Editing a minibinder against a CDGSH-type iron-binding protein

The target was an iron-binding zinc finger CDGSH type domain-containing protein.

Target sequence: MTTPLKISPDPRNESMKITVRKNGPYHVSGGIPLKTVEVIYDDDGNCRTWNETKTYPLQQQQYALCRCGLSKEKPFCDGAHAPAHFVGTEAGDRKPFQKGAGITPGPFLTLADNEHLCAHAGFCQRAGGIGNLVTSPDPDAREIAIEEGGNCPSGRLVVSDTATGEAIEPDLEKSIAVIEDPVHGKHGPLWVQGGIPVIAVDGKAYEVRNRVTLCRCGRSKNKPFCDGSHLEE

Starting minibinder, 79 residues: GERYFVYMGEKPILDIEFDEDKAELIAVLNGIKEFTIEGSSSYVDSYIARLFSLVPKNTTEEELEKLLEELEKESEANQ

Here is the predicted structure of the unmutated complex.
């Protein structure tokens, strides 16, 4: 095998970031891995986990992802946003996650729930729902609550240990997962994992989160964040 | 401004710089042939995305040059 290194002083030193372009795509820098994940349902129709179905080869350190929903080369931007006059005005809250979160204390787990970030993925509903599960002393309920919280792609739900205050977060590599739901024929948001900065049009970063979902349907009212609008036809 | 590179395999074949002050995208093919593509940031981002989209399609150097010529023309029409 002879795979010569791509020699480019500038791109190799560029940090991982996602830049929201004015009325345009997401520009991705720093060689962020890109994959597709599909929702896995159990026999009762509950969201249970994610299955990685595709890894995109990284031929470039930089690439552009569709935000407007009109690309013919999804998930990549093909430039359709410009002639379509896509309006991508950001509405996302710049305050820290904690500022907008409601708190549900439990004997062993505490849930911080920031509804503004909900992408309507449905992972929080099984077994009576995460809000009920975190209040239970039952070890099985605790395990399910942690699973439901961590599988929520939006980062809306943060489960923490009540005694220590430490967040119980999934260990996610820095990457972007394109969410698909072939069972229901839905094309979901971009799931940003592992703490990658998202830079607003004004050049300032949103709070860096382990999990956040970005709109790629063009219809979110919470841009750049997903609000579940992709579920509406 | 922002700077972008397009590779064909290992070869860095296209060097692209966006000059926001002039609203110009300067693309240099093989370090020799220069193209000037004008436009607002929205259209410039469209042109950059289209150049990136050729890489997964096993595009030849000739096809890339043709697209750059088309983008130059298209950018004039979109003024």
């Amino acid at each position: 095998m002879t795979t010569p290194l791509k020699i480019s002083p500038d791109p190799r030193n560029e940090s991982m970031k996602i830049t929201v372009r004015k009325n345009g795509p997401y520009h991705v820098s720093g060689g962020i891995p890109l994959k597709t994940v599909e929702v896995i349902y159990d026999d009762d129709g509950n969201c249970r986990t994610w299955n990685e179905t595709k890894t995109y080869p990284l031929q470039q350190q930089q690439y552009a992802l569709c935000r407007c929903g009109l690309s013919k080369e999804k998930p990549f931007c093909d430039g359709a946003h410009a002639p379509a006059h896509f309006v991508g005005t950001e509405a996302g809250d710049r305050k820290p996650f904690q500022k907008g979160a409601g708190i549900t204390p439990g004997p062993f787990l505490t849930l911080a729930d920031n509804e503004h970030l909900c992408a309507h993925a449905g992972f929080c509903q099984r077994a009576g729902g995460i809000g009920n599960l975190v209040t239970s002393p039952d070890p099985d309920a605790r395990e399910i609550a942690i699973e439901e919280g961590g599988n929520c792609p939006s980062g809306r739900l943060v489960v923490s240990d009540t005694a220590t205050g430490e967040a119980i977060e999934p260990d996610l590599e820095k990457s972007i997962a394109v969410i698909e739901d072939p069972v229901h024929g839905k094309h979901g948001p971009l799931w940003v994992q592992g703490g990658i900065p998202v830079i607003a049009v004004d050049g300032k970063a949103y709070e860096v989160r382990n999990r956040v979902t970005l709109c790629r349907c063009g219809r979110s009212k919470n841009k750049p964040f997903c609000d579940g609008s992709h579920l509406e036809e | 401004g922002e700077r972008y590179f397009v590779y064909m395999g290992e070869k860095p074949i296209l060097d692209i710089e966006f000059d926001e002050d002039k609203a110009e995208l300067i693309a240099v093919l093989n370090g020799i042939k220069e193209f000037t593509i004008e436009g607002s940031s929205s259209y410039v981002d469209s042109y950059i995305a289209r150049l990136f989209s050729l890489v997964p399609k096993n595009t030849t150097e000739e096809e890339l040059e043709k697209l750059l010529e088309e983008l130059e023309k298209e950018s004039e029409a979109n003024q």

Every structure and every verdict on binding here came from computation, with no experimental measurement behind it.

1. The first design carried F5Y, in the binder's first strand, and ranked about level with the starting sequence, our initial reference. The phenylalanine had rested against target P11. Tyrosine kept that contact, reached target S8 and P9, and made a backbone hydrogen bond to target Q62. Those added contacts brought no clear predicted benefit, so the reference stayed as it was.

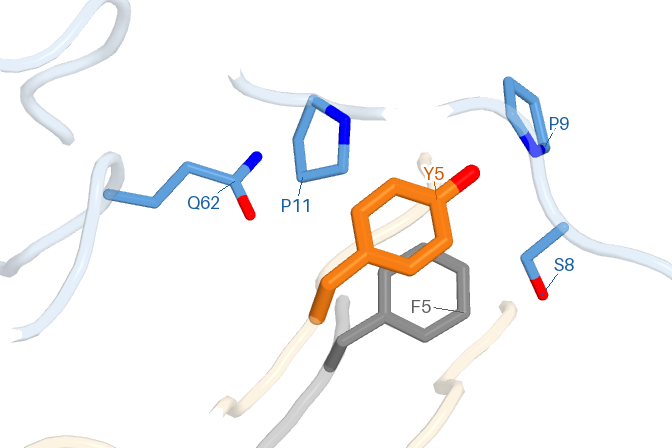
Binder edit F5Y is shown with the old side chain in gray, the new one in orange, and target S8, P9, P11 and Q62 in blue. Throughout, dashed lines are the polar contacts of just the one model drawn; only those that persist from model to model count as bonds in the text.

2. Y43M, in the binder's first helix, was predicted to impair binding severely. The tyrosine had lain against target A82, and with methionine the binder could not be placed reliably, leaving no new contacts to inspect. A broad, rigid ring may cover this patch in a way that a slender, flexible chain cannot. Tyrosine stayed.

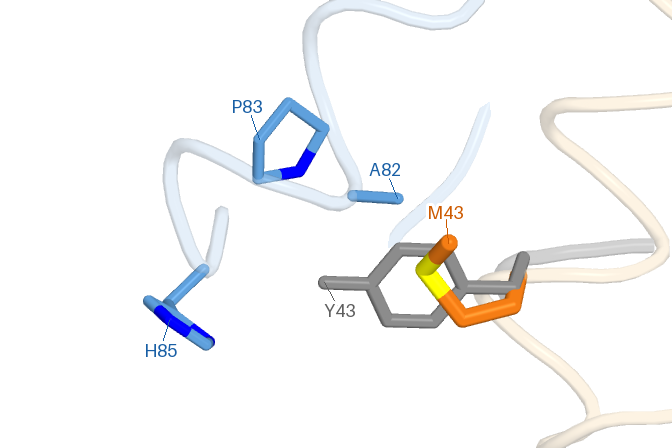
Binder edit Y43M is shown beside target A82, P83 and H85.

3. G9A, in a binder loop, was computed to be roughly neutral. Neither glycine nor alanine made a lasting contact with the target. Adding a methyl group restricts the shapes a backbone can adopt, but that apparently mattered little here, and the edit was not carried forward.

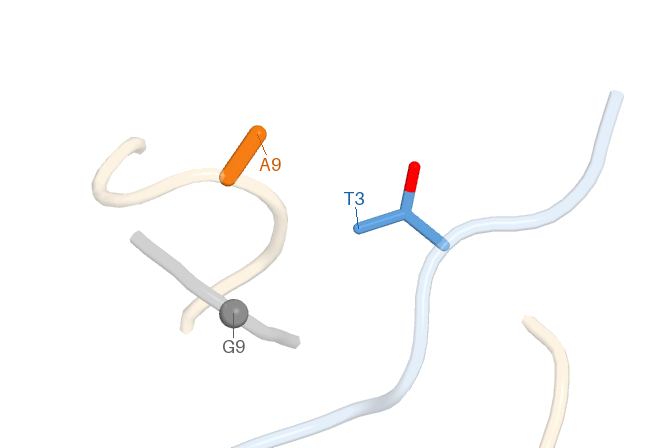
Binder edit G9A is shown with target T3, the old binder laid onto the new pose.

4. E2R, in the binder's first strand, left the ranking essentially unchanged. Glutamate had formed a salt bridge with target R21, and the new arginine lay against that same residue, bringing like charges together. We might have expected a penalty. Perhaps contact between the long side chains offset the repulsion, or the bridge contributed little in this pose. The reference kept its glutamate.

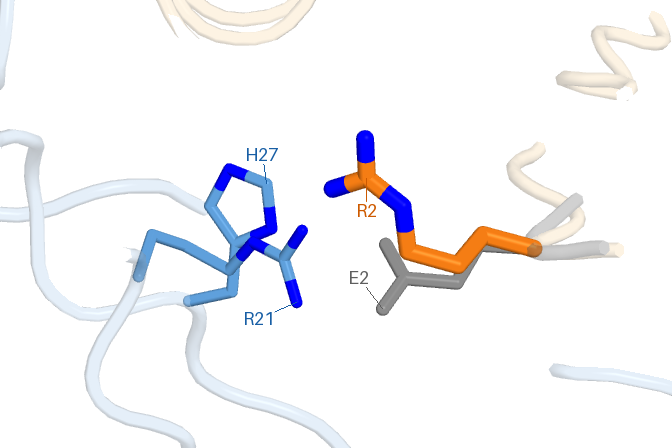
Binder edit E2R appears with target R21 and H27.

5. D45N, in the binder's first helix, was predicted to improve binding. Aspartate had touched target R21 and P25 and formed a salt bridge with the arginine. Asparagine stayed against target R21 and made hydrogen bonds to target H81 and the backbone of target K22. Unlike a carboxylate, its amide can donate hydrogen bonds, which may have suited this site better.

The whole pose also shifted. Binder R3 traded its backbone bond to target Q62 for a backbone pairing with target D10, binder Y4 gained contact with target I7 and P9, and binder S46 lost its hydrogen bond to the backbone of target G79. The benefit may therefore have been spread across the interface. This design became the reference.

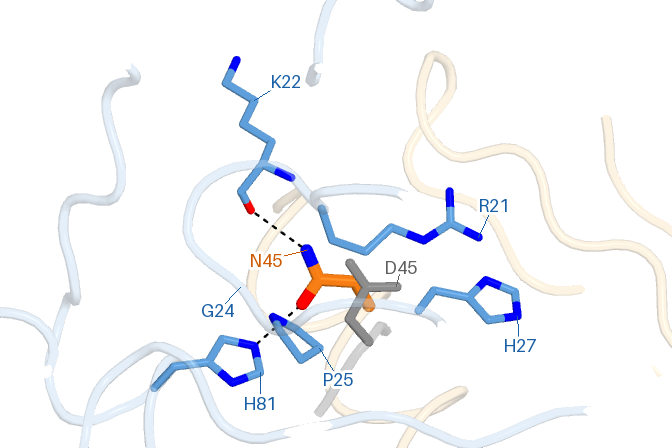
Binder edit D45N is shown among target R21, K22, G24, P25, H27 and H81.

6. With R50F, farther along the same binder helix, the design ranked far lower than the new reference. Arginine had leaned against target D78, whereas the phenylalanine variant gave no trustworthy arrangement of the complex. A positive, flexible side chain was plausibly a better neighbor for that aspartate than a nonpolar ring, even without a modelled salt bridge. The edit was dropped.

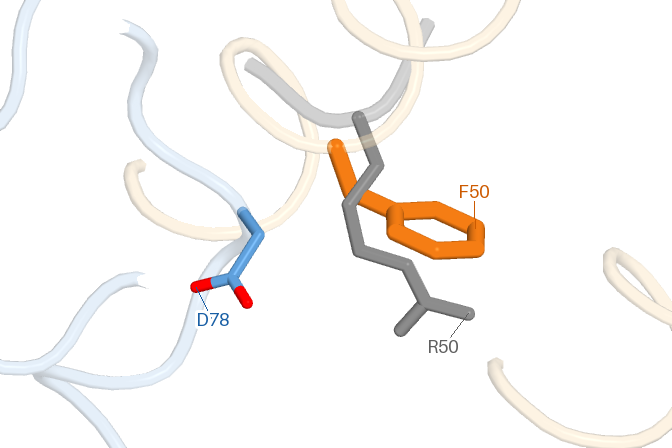
Binder edit R50F is drawn next to target D78.

7. P56L, near the end of the binder's first helix, produced a large predicted loss. Proline had only grazed target L5 and Q60, and with leucine the binder's position became uncertain. Such light contacts did not explain the result. Proline may have shaped the backbone where the helix ended, and it was retained.

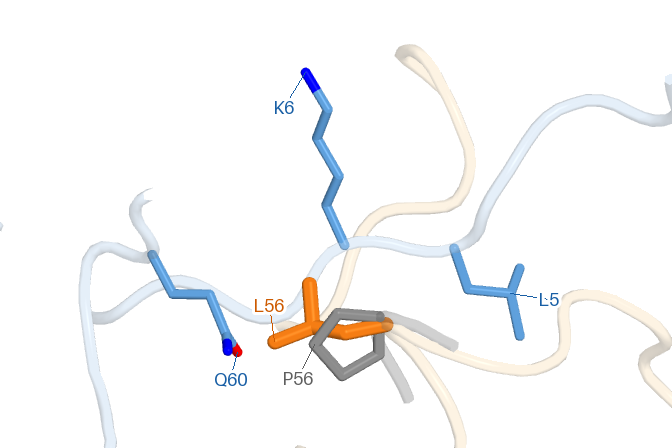
The binder's P56L variant is laid onto the earlier pose, with target L5, K6 and Q60.

8. Y4Q, back in the binder's first strand, underperformed badly in silico. Tyrosine had nestled among target I7, P9, H27 and Q62 while hydrogen bonding to the histidine. No dependable pose emerged with glutamine. An amide can also form hydrogen bonds, but it probably could not replace the ring's surface and reach together. The reference was unchanged.

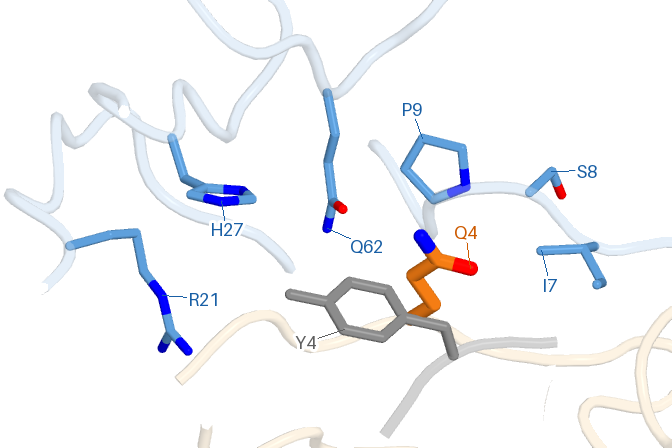
Binder edit Y4Q appears among target I7, S8, P9, R21, H27 and Q62.

9. E2H, in the same binder strand, was computed to be strongly unfavorable. Glutamate had still formed its salt bridge with target R21, and the histidine variant could not be positioned with any certainty. Losing the bridge was an incomplete explanation, because arginine had been tolerated here. That earlier comparison preceded D45N and the shift in pose, so either the new setting or histidine's shorter, stiffer shape might have mattered. Glutamate remained.

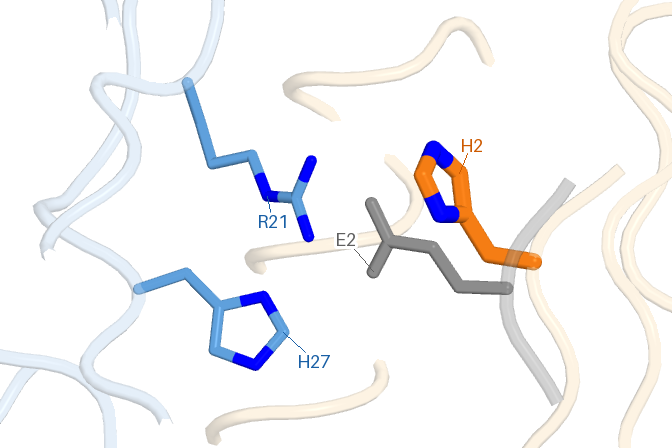
The binder's E2H variant is overlaid on the earlier pose, beside target R21 and H27.

10. S46N, in the binder's first helix, ranked much lower than the reference. Serine had sat against target G79, and asparagine left the binding geometry unresolved. Glycine has no side chain to hold a neighbor at a distance, so the helix may have approached too closely to accommodate a larger residue. The edit was discarded.

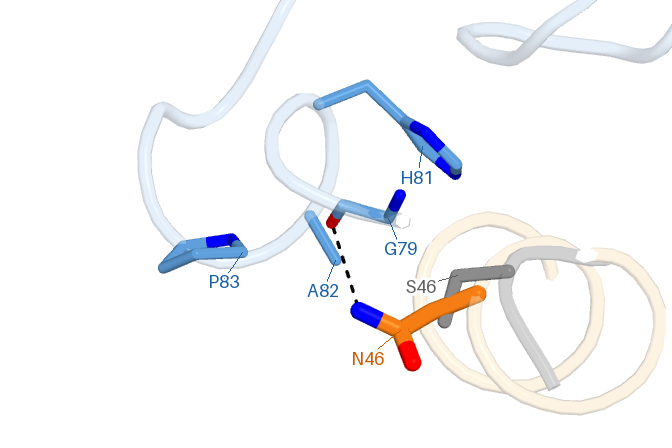
Binder edit S46N is shown with target G79, H81, A82 and P83.

11. S53L, also in the binder's first helix, outperformed the reference in silico. Serine had made only glancing contact with target E73 and C77. Leucine settled against target E73, F76 and D78, although binder S42 lost its contact with target A82. The larger nonpolar side chain probably filled spare room, meeting the phenylalanine and the carbon portions of the acidic residues. This design, carrying D45N+S53L, became the reference.

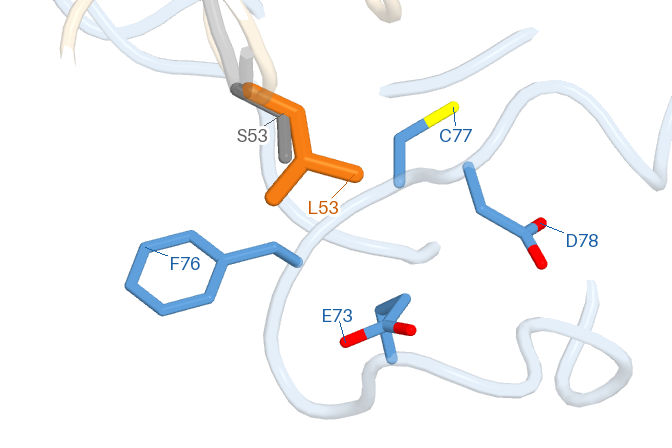
Binder edit S53L is drawn with target E73, F76, C77 and D78.

12. F5Y, the edit in the binder's first strand, came up again on this new background and made no appreciable difference to predicted binding. Both residues paired their backbone with that of target S8 and lay against target D10. The added hydroxyl seemed to offer little in either pose, and phenylalanine stayed.

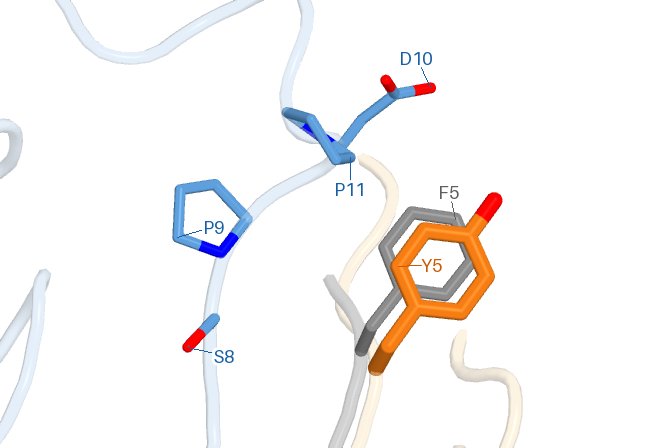
Binder edit F5Y appears alongside target S8, P9, D10 and P11.

13. V55T, late in the binder's first helix, was predicted to impair binding greatly. Valine had been tucked against target L5 and I7, while the threonine variant had no reliable placement. These side chains are nearly the same size and shape, with a hydroxyl replacing a methyl. The likely cost was therefore putting a polar group against a hydrophobic patch. Valine was kept.

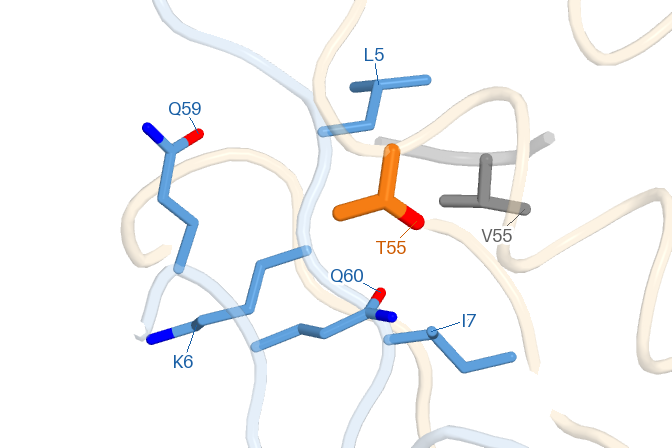
The binder's V55T variant is laid onto the earlier pose, with target L5, K6, I7, Q59 and Q60.

14. R3I, in the binder's first strand, brought a steep predicted loss. Arginine's backbone had hydrogen bonded to the backbone of target D10, and no convincing complex was obtained with isoleucine. Since isoleucine could in principle make the same bond, the contacts left this outcome unexplained. The edit went no further.

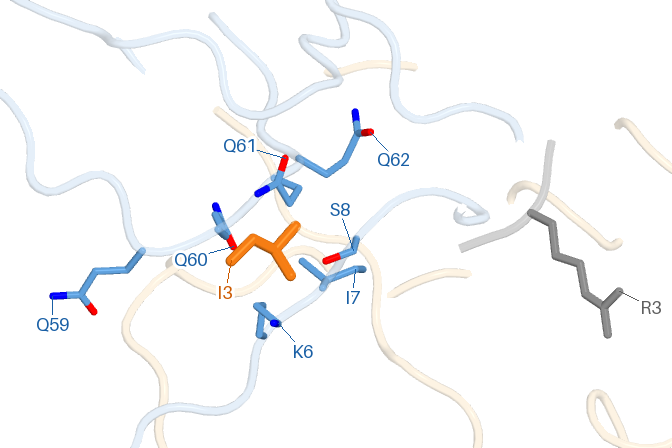
The binder's R3I variant is superimposed on the earlier pose, with target K6 to S8 and Q59 to Q62.

15. S46F, in the binder's first helix, was computed to be highly unfavorable. In the current reference, serine touched target G79 and once again hydrogen bonded to its backbone. Phenylalanine kept the contact without the bond, while binder Y43 lost touch with target P83 and binder R50 with target D78. The ring may have wedged the surfaces apart, and crowding would also fit the earlier result with asparagine. Serine remained in place.

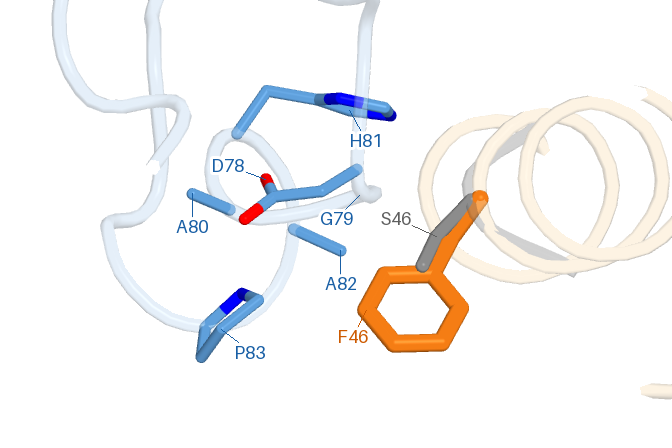
Binder edit S46F is shown against the target stretch from D78 to P83.

16. T59S, in the loop after the binder's first helix, gave a predicted gain. Threonine had contacted target T2 and T3, whereas serine stayed against target T2 and formed a hydrogen bond to it. Removing the methyl group may have freed the hydroxyl to find a better angle.

Elsewhere, binder E20 came to rest against target R21, and binder S42 regained target A82. Binder Y7 no longer lay against target K6, and binder F52 lost a backbone hydrogen bond to target Q60. With so much adjusting, the new bond could not take sole credit. This design became the reference.

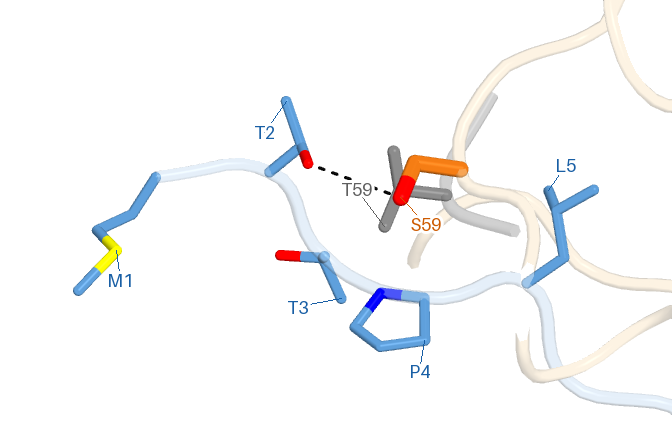
Binder edit T59S is drawn with target M1, T2, T3, P4 and L5.

17. E20R, in the loop after the binder's second strand, underperformed by a wide margin in silico. Glutamate had lain along target R21, forming a salt bridge with it and a hydrogen bond to the backbone of target K22. With arginine, the binder's placement was no longer credible. Reversing the charge probably turned attraction into repulsion while also removing a hydrogen bond acceptor. The edit was not kept.

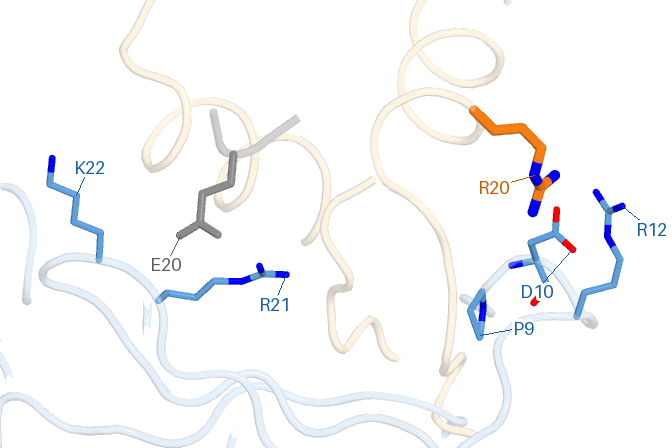
The binder's E20R variant is laid onto the earlier pose, with target P9, D10, R12, R21 and K22.

The best design overall was design 16, carrying D45N+S53L+T59S. It ranked far higher than the starting binder, and its interface was predicted with confidence.

Final sequence: GERYFVYMGEKPILDIEFDEDKAELIAVLNGIKEFTIEGSSSYVNSYIARLFLLVPKNSTEEELEKLLEELEKESEANQ

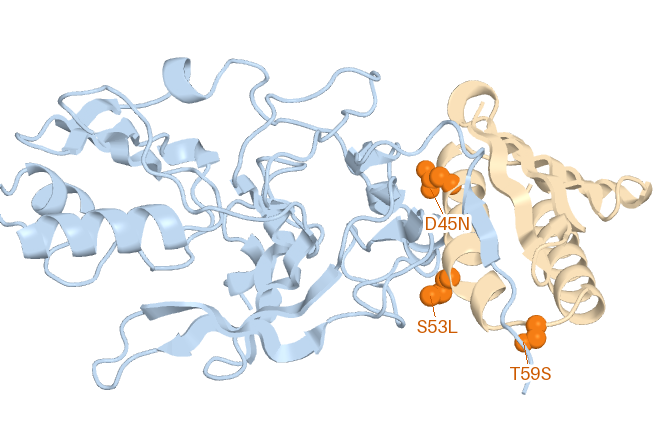
The whole final complex is shown with the target in pale blue, the binder in pale orange, and the side chains changed by D45N+S53L+T59S as orange spheres.

So what did this target want from a binder? The predictions favored a strand running alongside the target's own, with the backbones of binder R3, F5 and Y7 paired to target D10, S8 and K6. They favored tyrosine at binder position 4, against target I7, P9, H27 and Q62, while position 5 accepted either phenylalanine or tyrosine. Around target R21 and K22, the preferred arrangement combined acidic binder E2 and E20 with a neutral amide at binder position 45, which also reached target H81.

Along the binder's first helix, the predictions favored an aromatic Y43 against target A82 and P83, a small S46 facing target G79, and a positive R50 beside target D78. Nonpolar side chains carried much of the remainder: binder F52 met target I7, H27, Q62 and Y63, binder L53 reached target F76, and binder V55 covered target L5 and I7. Beyond them, proline was preferred at binder position 56, and serine at 59 supplied a hydrogen bond to target T2.

The changes to avoid in the binder, by these predictions, were replacing the rings at 4 and 43 with flexible chains, adding bulk at 46, putting a nonpolar ring at 50, making 55 polar, and reversing the charge at 20. Histidine at 2, isoleucine at 3 and leucine at 56 were also strongly disfavored, for reasons the modelled contacts did not settle.